# An antibody Fv against a Micromonosporaceae anti-sigma factor antagonist

The target is an anti-sigma factor antagonist from Micromonosporaceae, and the binder is an antibody Fv with one heavy and one light variable domain. The site poses a mixed chemical problem. Greasy valines, alanines and a methionine lie beside an exposed tryptophan, small serines, a cluster of arginines and a few acidic residues. A binder must cover the greasy parts without burying charges that have no partner.

The structures here are computed, and the binding effects are likewise predictions from structure rather than measurements. Whether any of these designs really binds is unknown.

Target sequence: MTSINGRWSHRICRDGATATVALSGELDMTADPALTALLTAELDHPGTEEVRADLHAVTFIDSWTISTLVRTYRAAHAGGRRFVVTQPHGHVRRVLDVAGVLATLTAPPA

Starting binder, heavy then light: VH: EVQLVQSGAEVKKPGASVKVSCKASGYTFLDFAIHWVRQAPGQGLEWMGRIMIFLAFTNYAQKFQGRVTMTRDTSISTAYMELSRLRSDDTAVYYCARDMLNYWGQGTLVTVSS VL: QSVLTQPPSVSEAPRQRVTISCSGSSSNGGDLLFHWYQQLPGKAPKLLIYYNNRRPAGVSDRFSGSKSGTSASLAISGLQSEDEADYYCAASPYGLIPLVFGGGTKLTVL

Predicted complex (target, then binder):
Amino acid sequence: MTSINGRWSHRICRDGATATVALSGELDMTADPALTALLTAELDHPGTEEVRADLHAVTFIDSWTISTLVRTYRAAHAGGRRFVVTQPHGHVRRVLDVAGVLATLTAPPA
Amino acid sequence: EVQLVQSGAEVKKPGASVKVSCKASGYTFLDFAIHWVRQAPGQGLEWMGRIMIFLAFTNYAQKFQGRVTMTRDTSISTAYMELSRLRSDDTAVYYCARDMLNYWGQGTLVTVSS
Amino acid sequence: QSVLTQPPSVSEAPRQRVTISCSGSSSNGGDLLFHWYQQLPGKAPKLLIYYNNRRPAGVSDRFSGSKSGTSASLAISGLQSEDEADYYCAASPYGLIPLVFGGGTKLTVL
Repeated sequence: MTSINGRWSHRICRDGATATVALSGELDMTADPALTALLTAELDHPGTEEVRADLHAVTFIDSWTISTLVRTYRAAHAGGRRFVVTQPHGHVRRVLDVAGVLATLTAPPA
Repeated sequence: EVQLVQSGAEVKKPGASVKVSCKASGYTFLDFAIHWVRQAPGQGLEWMGRIMIFLAFTNYAQKFQGRVTMTRDTSISTAYMELSRLRSDDTAVYYCARDMLNYWGQGTLVTVSS
Repeated sequence: QSVLTQPPSVSEAPRQRVTISCSGSSSNGGDLLFHWYQQLPGKAPKLLIYYNNRRPAGVSDRFSGSKSGTSASLAISGLQSEDEADYYCAASPYGLIPLVFGGGTKLTVL
């Protein structure tokens, strides 16, 4: 799986209409535009109905990355696709909760 | 280019309210939070709170809880901060700032005098 | 009233190095992430350092930040007359909010 810049990396696993982007490491403002391009490409992949951003291996997130996740969520749902964040924990989960986005971004599919 | 342009200076009497606007351009307004920070004359910076624009979710500093309201109008990409029951020690320059406070408005002087 | 304590002023000669300290309380000490802002006279603050030691694009590498326990330091090397400004530390337990500013330090380049 490709490492983008030494602070973070990703793997993509596809299962039917769901693409899971497993992110690792530290995500801050230097992760863009690569992180945006990555998530957008998966949303636009033919046959994809859902993209999951899995944060199990993510140890740090900042407000810039939160904005990227919010933007991806908005774009997905405007296009009739689903975007969901899975497995945030520790500091990352607390940051998402304090920022007011945890419930929205982790909500199960309807 | 990211820009935050604030409304003009205001003079208020004690007991009144003030509502300062912050118009955003150069980015997608819904994607980011806006913070409000004030600075009394000759004093330091004081964080007042922030609003996450997409969900209108707010966090206020405890000192201002009950007197401050932060809102936005997404149709004109504008955030607002309203401070009520003004007193003379609310005289300050009020700033809006985006995200990590890495983009700042020009500031709005609010003077509270009788 | 700030829980972050900065010296009110520091001074140093041109081309030298200065450090500005920022002392936090011991409560929540291990969780704080520190930021530094420069405010030129009559201007809005400018972000210099975020998350203890990270530098945004466009900020000179003469500025560096560090954290030790509940305290942070801003170092400015190769001092120039245009570095005369007020410098504020800020901290937050989640890298976002709640945000607390120090009282500010006036830097004079003699």

Numbering runs sequentially along each chain as shown, not by an antibody scheme. In the starting model, the heavy chain covers the target's arginines and valines: Asp31 forms salt bridges with Arg71 and Arg74, Phe54 lies against Val70, Tyr73 and Arg74, and Asp99 hydrogen bonds to Ser67. The light chain reaches the target's Met29, Phe60 and Asp62 through Tyr50 and Tyr51, and its third loop covers Ser63 and Val98. Each mutant below is built on the incumbent, the best design so far.

## 1. Heavy p.Met52Glu + light p.Leu33Asp

Heavy Met52, in CDR-H2, rests against the target's Val70 and Val101. Light Leu33, in CDR-L1, only grazes Phe60 and His91. Both swaps replace a greasy side chain with an acidic one.

Binding of this binder to the target, given both swaps, is predicted to rise, and the mutant becomes the incumbent. Glu52 keeps Val101 but gives up Val70, while Asp33 just brushes His91. Heavy Asp99 also settles against Ser63. Acidic residues may suit a surface rich in arginine, but neither new side chain forms a salt bridge, so the contacts leave the gain largely unexplained.

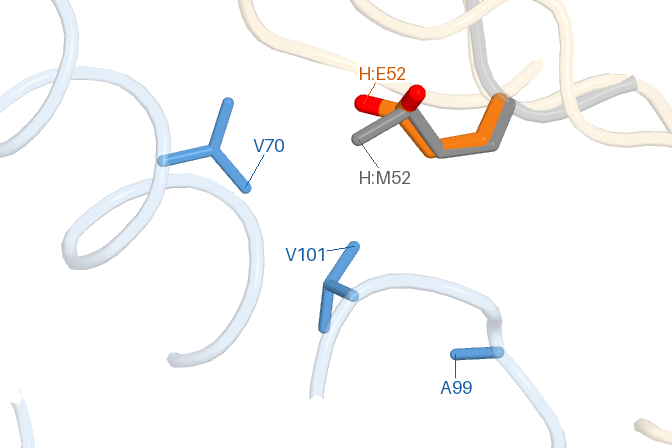
Heavy p.Met52Glu near the target's Val70, Ala99 and Val101, with the old side chain in gray, the new one in orange and the target's residues in blue. Throughout, dashed lines are the polar contacts of just the one model drawn; the discussion ignores those that don't recur across predictions.

## 2. Light p.Tyr50Phe + light p.Tyr51Asn

Light Tyr50 is a framework residue beside CDR-L2; it hydrogen bonds to the target's Asp28 and covers Met29. Its neighbor Tyr51, in CDR-L2, lies against Phe60 and Asp62.

With these two swaps, binding is predicted to improve, and the pair is carried forward. Phe50 loses the hydrogen bond to Asp28 but keeps Met29 and adds Thr30. Asn51 stays on Phe60 and now hydrogen bonds to Asp62. A likely reason is that asparagine offers the acidic Asp62 a polar partner, though the two swaps cannot be credited separately.

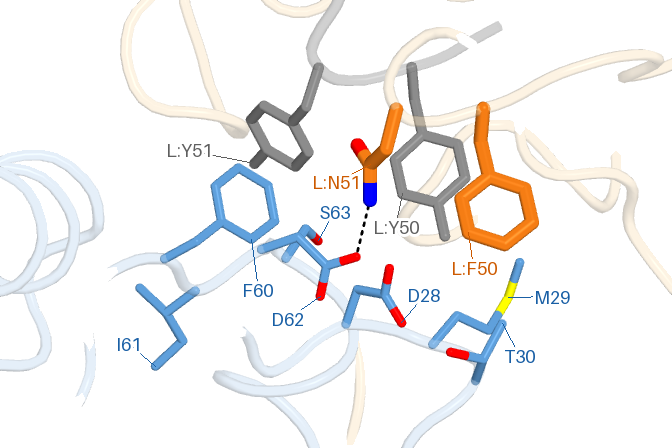
Light p.Tyr50Phe + p.Tyr51Asn, drawn with the target's Asp28, Met29, Thr30, Phe60, Ile61, Asp62 and Ser63.

## 3. Heavy p.Asp99Ile + heavy p.Asn102Phe

Both positions are in CDR-H3. Asp99 hydrogen bonds to the target's Ser63 and also lies against Trp64. Asn102 makes only glancing contact with Met29 and Trp64.

As a variant of the running best, this double mutant is predicted to be a far weaker binder, so the incumbent stays. Neither Ile99 nor Phe102 holds a lasting contact with the target. Heavy Met100 also leaves Asp62, and light Leu96 leaves Ala99. Both new side chains are bulkier and greasier than the polar ones they replace, which probably fits poorly beside the serines.

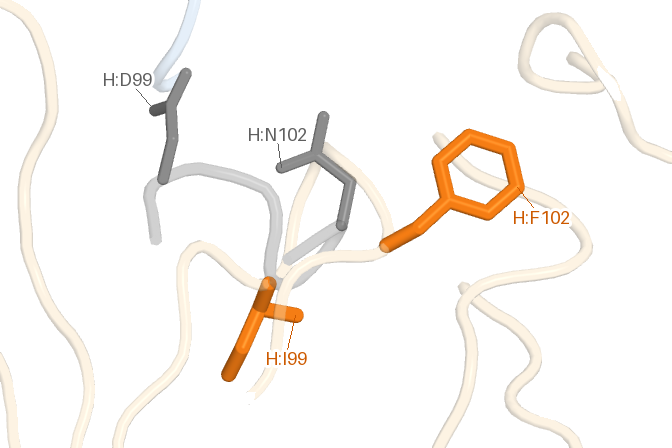
Heavy p.Asp99Ile + p.Asn102Phe, with the old binder laid onto the new pose and no target residue drawn.

## 4. Heavy p.Asn59Val + light p.Leu96Arg

Heavy Asn59, in CDR-H2, hydrogen bonds to the backbone of the target's Val98. Light Leu96, in CDR-L3, covers Ser63, Val95 and Ala99.

Binding of this binder to the target, given this pair, is predicted to stay about level, and the incumbent is kept. Val59 merely brushes Val98. Arg96 trades its predecessor's greasy contacts for a hydrogen bond to Ser63, while light Ile97 moves onto Ala99. Heavy Arg50 loses its hydrogen bond to the backbone of Ala99. The new polar contact may offset some of these losses, but the pair cannot show which swap helps or hurts.

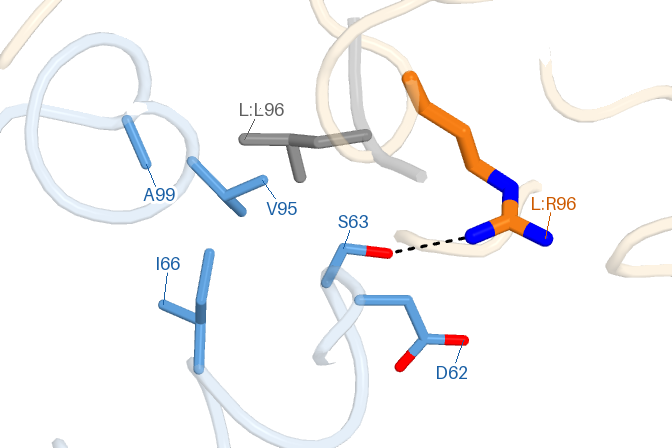
Light p.Leu96Arg with the target's Asp62, Ser63, Ile66, Val95 and Ala99.

## 5. Heavy p.Asp99Tyr

This swap returns to heavy Asp99, which in the incumbent hydrogen bonds to the target's Ser63 and lies against Trp64. Here it changes alone.

With p.Asp99Tyr, binding is predicted to weaken greatly, and the incumbent remains. Tyr99 actually touches more of the target, reaching Met29 as well as Ser63 and Trp64, but its side chain loses the hydrogen bond. Around it, heavy Met100 leaves Asp62 and light Leu96 leaves Ser63 and Val95. The likely reason is size: the large ring appears to crowd out its neighbors.

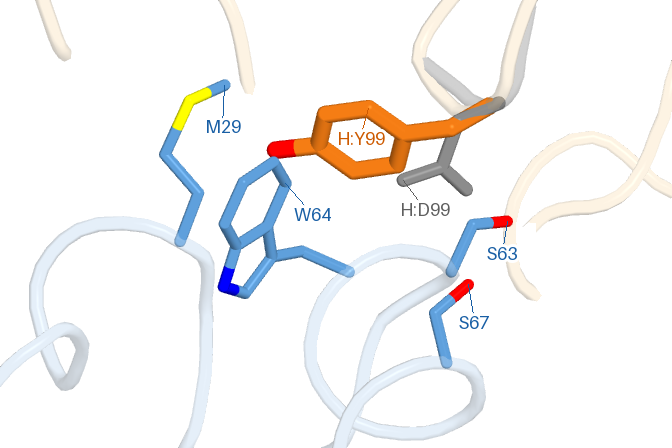
Heavy p.Asp99Tyr with the target's Met29, Ser63, Trp64 and Ser67.

## 6. Light p.Pro56Leu

Light Pro56 sits in CDR-L2 and has no lasting contact with the target.

As a variant of the running best, p.Pro56Leu is predicted to be a stronger binder, and it becomes the new incumbent. Leu56 now covers the target's Met29. Elsewhere, light Ile97 gains Ala99, while light Leu96 gives up Val95 and Ala99 and heavy Met100 gives up Asp62. A greasy leucine beside a greasy methionine is a natural match and probably accounts for the gain.

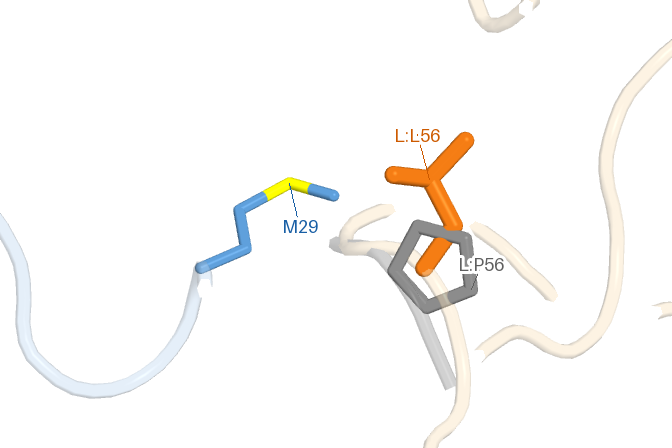
Light p.Pro56Leu beside the target's Met29.

## 7. Heavy p.Asp99Lys + light p.Leu96Ile

In the new incumbent, heavy Asp99 hydrogen bonds to both Ser63 and Ser67 of the target and rests on Trp64. Light Leu96 covers Ser63.

Binding of this binder to the target, given these swaps, is predicted to drop sharply, and the incumbent holds its place. The model does not settle on a trustworthy placement for either new side chain, so contacts cannot explain the loss. Lysine is longer than aspartate and reverses its charge, which makes it a plausible culprit, but the second swap clouds the reading.

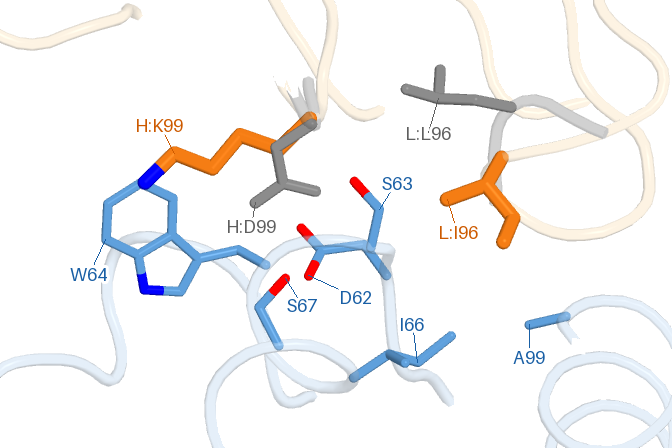
Heavy p.Asp99Lys + light p.Leu96Ile with the target's Asp62, Ser63, Trp64, Ile66, Ser67 and Ala99.

## 8. Heavy p.Met100Val + light p.Ile97Thr

Heavy Met100, in CDR-H3, spreads over the target's Met29, Ser63 and Trp64. Light Ile97, in CDR-L3, covers Val98 and Ala99. Both swaps shorten or polarize a greasy side chain.

With this pair, binding is predicted to weaken, and the incumbent is unchanged. Val100 only skims Ser63, and Thr97 only skims Val98. Heavy Asp99 also loses Trp64. The simplest inference is that too little greasy surface remains to cover this part of the target, with the two losses inseparable.

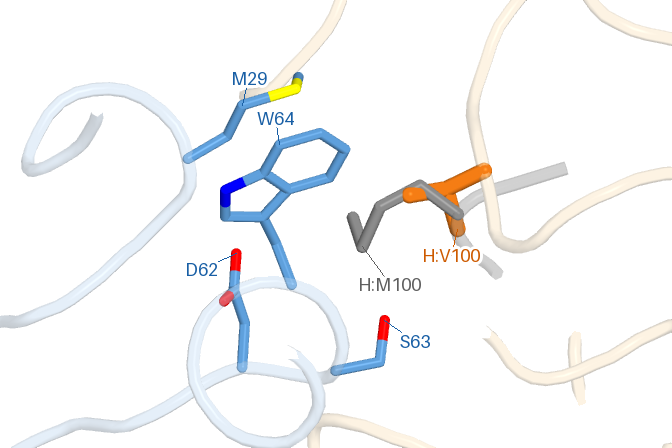
Heavy p.Met100Val with the target's Met29, Asp62, Ser63 and Trp64.

## 9. Light p.Arg54Pro

Light Arg54, in CDR-L2, forms salt bridges with the target's Glu26 and Asp28, but it also lies close to Arg7, which carries the same charge.

As a variant of the running best, p.Arg54Pro is predicted to be about as effective a binder, so nothing is carried forward. Pro54 makes only passing contact with Asp28 and Thr30, and the salt bridges are gone. Perhaps their loss is balanced by relief from the repulsion with Arg7.

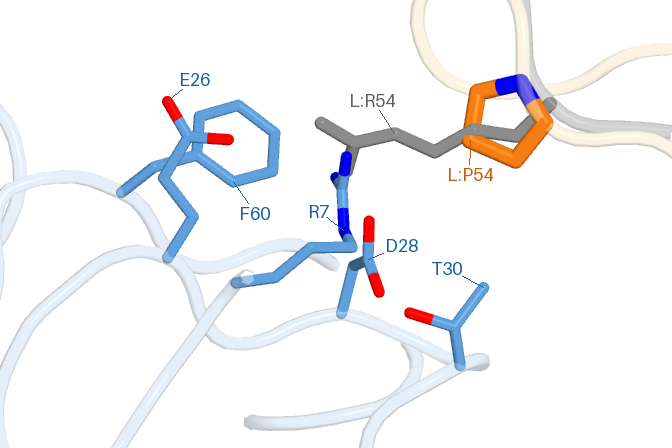
Light p.Arg54Pro with the target's Arg7, Glu26, Asp28, Thr30 and Phe60.

## 10. Heavy p.Asp31Asn + light p.Leu96Lys

Heavy Asp31, in CDR-H1, forms a salt bridge with the target's Arg74, lies against Arg71, and hydrogen bonds to Ser67 through its own backbone. Light Leu96 covers Ser63.

Binding of this binder to the target, given both swaps, is predicted to fall steeply, and the incumbent stands. Asn31 keeps Arg71 and hydrogen bonds to Arg74, but the salt bridge and the backbone bond to Ser67 are lost. Lys96 shifts to Phe60 and Asp62, and light Arg54 loses its salt bridges. Neutral asparagine cannot replace aspartate's charge beside the arginines, a likely contributor, though Lys96 may share the blame.

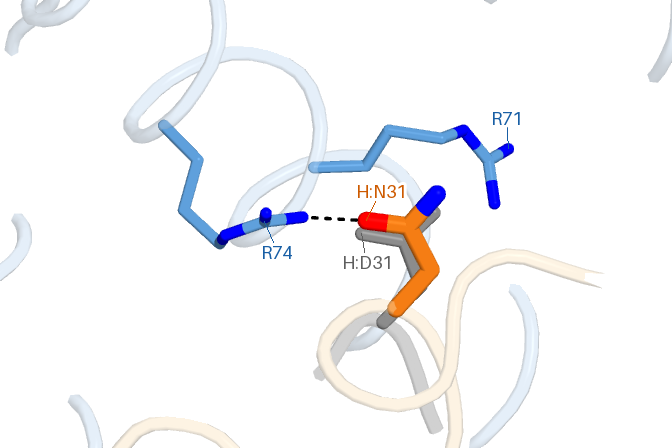
Heavy p.Asp31Asn with the target's Arg71 and Arg74.

## 11. Heavy p.Phe54Trp + light p.Gly95Phe

Heavy Phe54, in CDR-H2, lies across the target's Val70, Tyr73 and Arg74. Light Gly95, in CDR-L3, scarcely meets Ser63 and Val95. Both swaps add aromatic bulk.

With these swaps, binding is predicted to weaken greatly, and the incumbent remains. Yet Trp54 keeps all of its predecessor's partners and adds Thr104, while Phe95 settles on Asp62 and Ser63. The contacts therefore do not explain the loss. Crowding from the added bulk is possible, at either position.

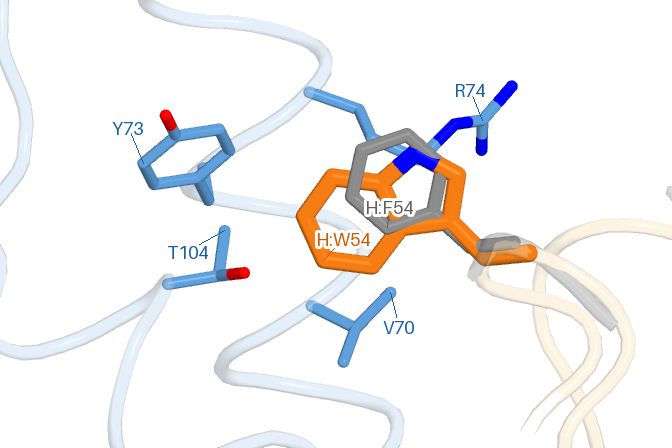
Heavy p.Phe54Trp with the target's Val70, Tyr73, Arg74 and Thr104.

## 12. Heavy p.Phe32Met + heavy p.Asp99Arg

Heavy Phe32, in CDR-H1, rests on the target's Trp64 and Ser67. Heavy Asp99 hydrogen bonds to Ser63 and Ser67 and also touches Trp64.

As a variant of the running best, this double mutant is predicted to be a weaker binder, and it is set aside. Met32 barely reaches Ser67 and loses Trp64. Arg99 stays against Ser63, Trp64 and Ser67, but its only hydrogen bond, to Ser63, now comes from its backbone. Losing an aromatic partner for Trp64 may contribute, though Arg99 could matter as much.

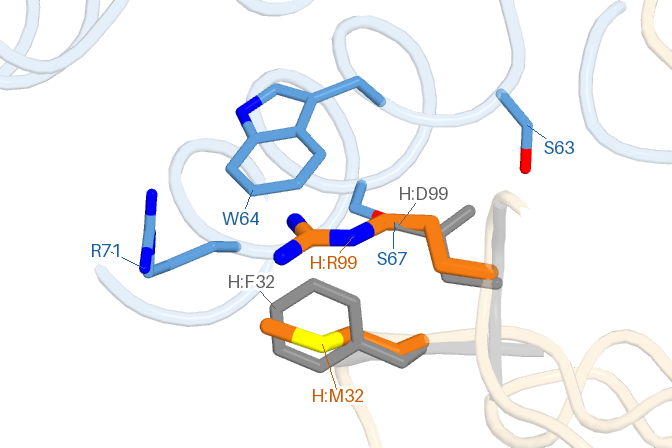
Heavy p.Asp99Arg + p.Phe32Met with the target's Ser63, Trp64, Ser67 and Arg71.

## 13. Heavy p.Arg98Met + light p.Pro93Leu

Heavy Arg98, at the start of CDR-H3, makes slight contact with the target's Trp64. Light Pro93, in CDR-L3, does the same with His91.

Binding of this binder to the target, given this pair, is predicted to stay roughly level, so the incumbent is retained. Met98 now lies firmly on Trp64, while Leu93 touches His91 no more than proline did. Heavy Asp31 adds a salt bridge with Arg71, and heavy Met100 regains Asp62. Why these extra contacts bring no predicted gain is unclear.

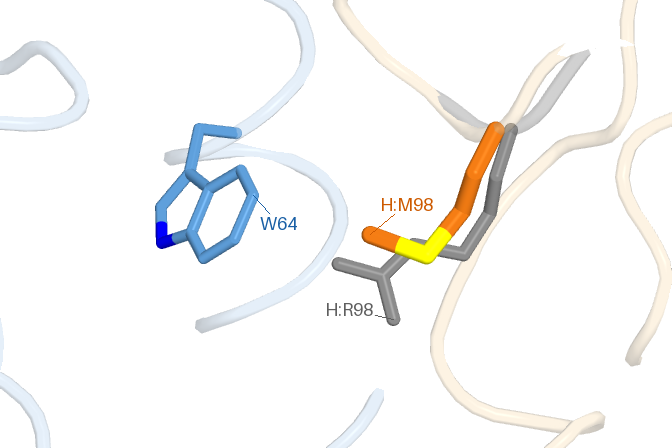
Heavy p.Arg98Met beside the target's Trp64.

## 14. Heavy p.Phe54Pro

Heavy Phe54 changes alone here. In the incumbent, it still covers the target's Val70, Tyr73 and Arg74.

With p.Phe54Pro, binding is predicted to weaken greatly, and the incumbent is kept. Pro54 only grazes Arg74. The disturbance spreads: heavy Arg50 leaves Ala99, and heavy Asp99 loses both its hydrogen bond to Ser63 and its contact with Trp64. Proline is probably too small, and lacks the aromatic ring, to cover what phenylalanine covers.

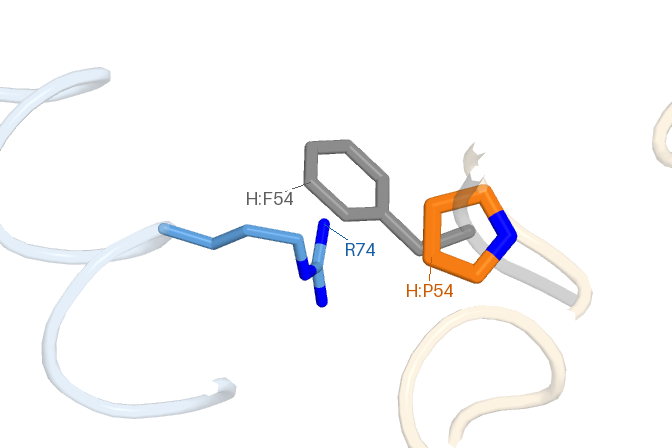
Heavy p.Phe54Pro near the target's Arg74, with the old binder laid onto the new pose.

## 15. Heavy p.Asp99Ser

Heavy Asp99 is again the only residue changed. It hydrogen bonds to the target's Ser63 and Ser67 and lies against Trp64.

As a variant of the running best, p.Asp99Ser is predicted to be about equally effective, and the incumbent stays. Ser99 only brushes Ser63 and Ser67, while heavy Met100 regains Asp62. Serine is small and polar, so it probably avoids crowding the site, and aspartate's direct contacts seem less essential than they look.

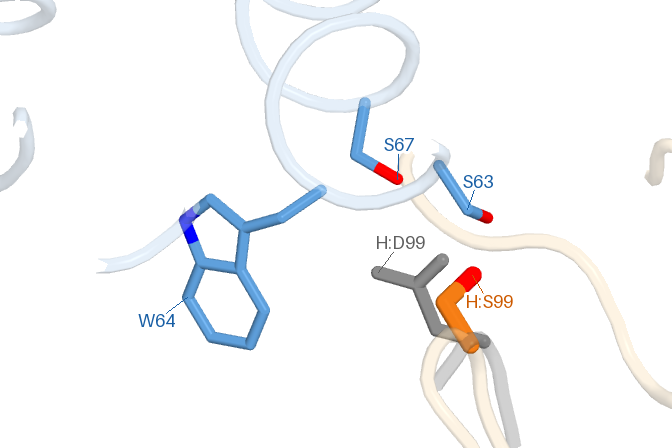
Heavy p.Asp99Ser with the target's Ser63, Trp64 and Ser67.

## 16. Heavy p.Asp31Trp + heavy p.Phe57Val

Heavy Asp31 has its salt bridge with the target's Arg74, its contact with Arg71 and its backbone hydrogen bond to Ser67. Heavy Phe57, in CDR-H2, covers Ala99 and Gly100.

Binding of this binder to the target, given these swaps, is predicted to drop sharply, and the incumbent is not replaced. Trp31 keeps Arg71 and the backbone bond to Ser67 but loses the salt bridge. Val57 keeps Gly100 and loses Ala99. Removing the negative charge beside the arginines is a likely factor, with the smaller Val57 a possible second.

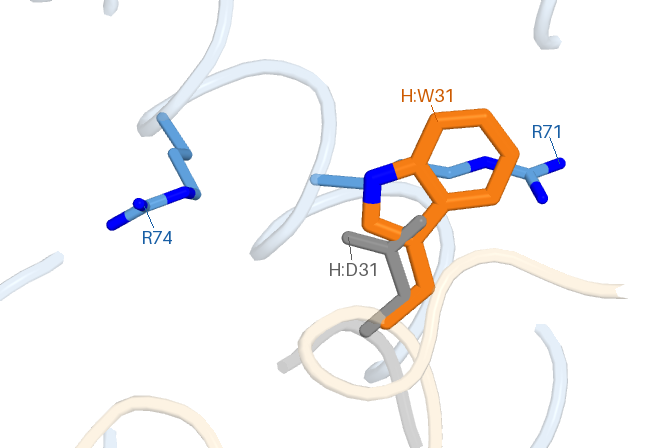
Heavy p.Asp31Trp with the target's Arg71 and Arg74.

## The overall best

The best design is the mutant from trial 6. It carries heavy p.Met52Glu and light p.Leu33Asp + p.Tyr50Phe + p.Tyr51Asn + p.Pro56Leu, and it is predicted to bind far more strongly than the starting design.

Final binder, heavy then light: VH: EVQLVQSGAEVKKPGASVKVSCKASGYTFLDFAIHWVRQAPGQGLEWMGRIEIFLAFTNYAQKFQGRVTMTRDTSISTAYMELSRLRSDDTAVYYCARDMLNYWGQGTLVTVSS VL: QSVLTQPPSVSEAPRQRVTISCSGSSSNGGDLDFHWYQQLPGKAPKLLIFNNNRRLAGVSDRFSGSKSGTSASLAISGLQSEDEADYYCAASPYGLIPLVFGGGTKLTVL

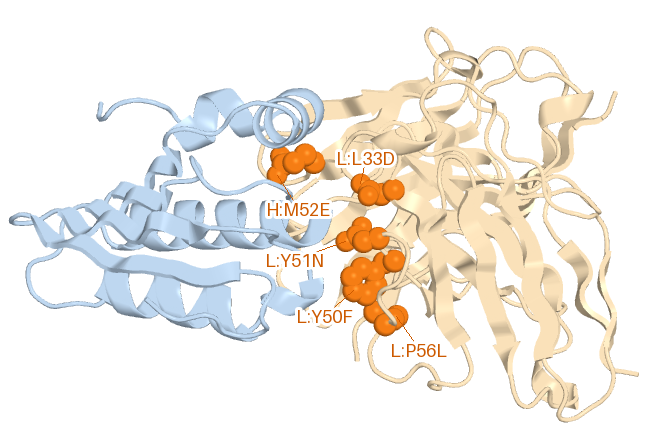
The whole final complex, with the target in pale blue, the binder in pale orange and the side chains that differ from the start as orange spheres.

## What this target wants from a binder

The predictions favor a heavy chain that puts an aromatic ring at position 54, over the target's Val70, Tyr73 and Arg74. Proline alone costs a great deal there; tryptophan also fares badly, but only alongside a second swap. At heavy 31, an acidic residue suits Arg71 and Arg74. Both neutral replacements fare far worse, each with a partner swap that may share the blame.

Heavy 99 favors a small polar side chain beside Ser63 and Ser67. Aspartate and serine are predicted to be about equal, while tyrosine alone is far worse. Isoleucine, lysine and arginine also lose, though always in company. Greasy reach at heavy 100 and light 97, and an aromatic ring at heavy 32, look worth keeping, with the same caution.

On the light chain, leucine at 56 is the clearest gain, covering Met29. Phenylalanine at 50 and asparagine at 51 help as a pair, as do heavy Glu52 and light Asp33. Light Arg54 looks dispensable despite its salt bridges. Light 96 remains unsettled, since every swap there comes with another.

Above all, the predictions advise against adding bulk around Ser63 or removing the negative charge facing the arginines. They also warn against judging a swap by its contacts alone: some mutants gain contacts and still bind no better, or much worse.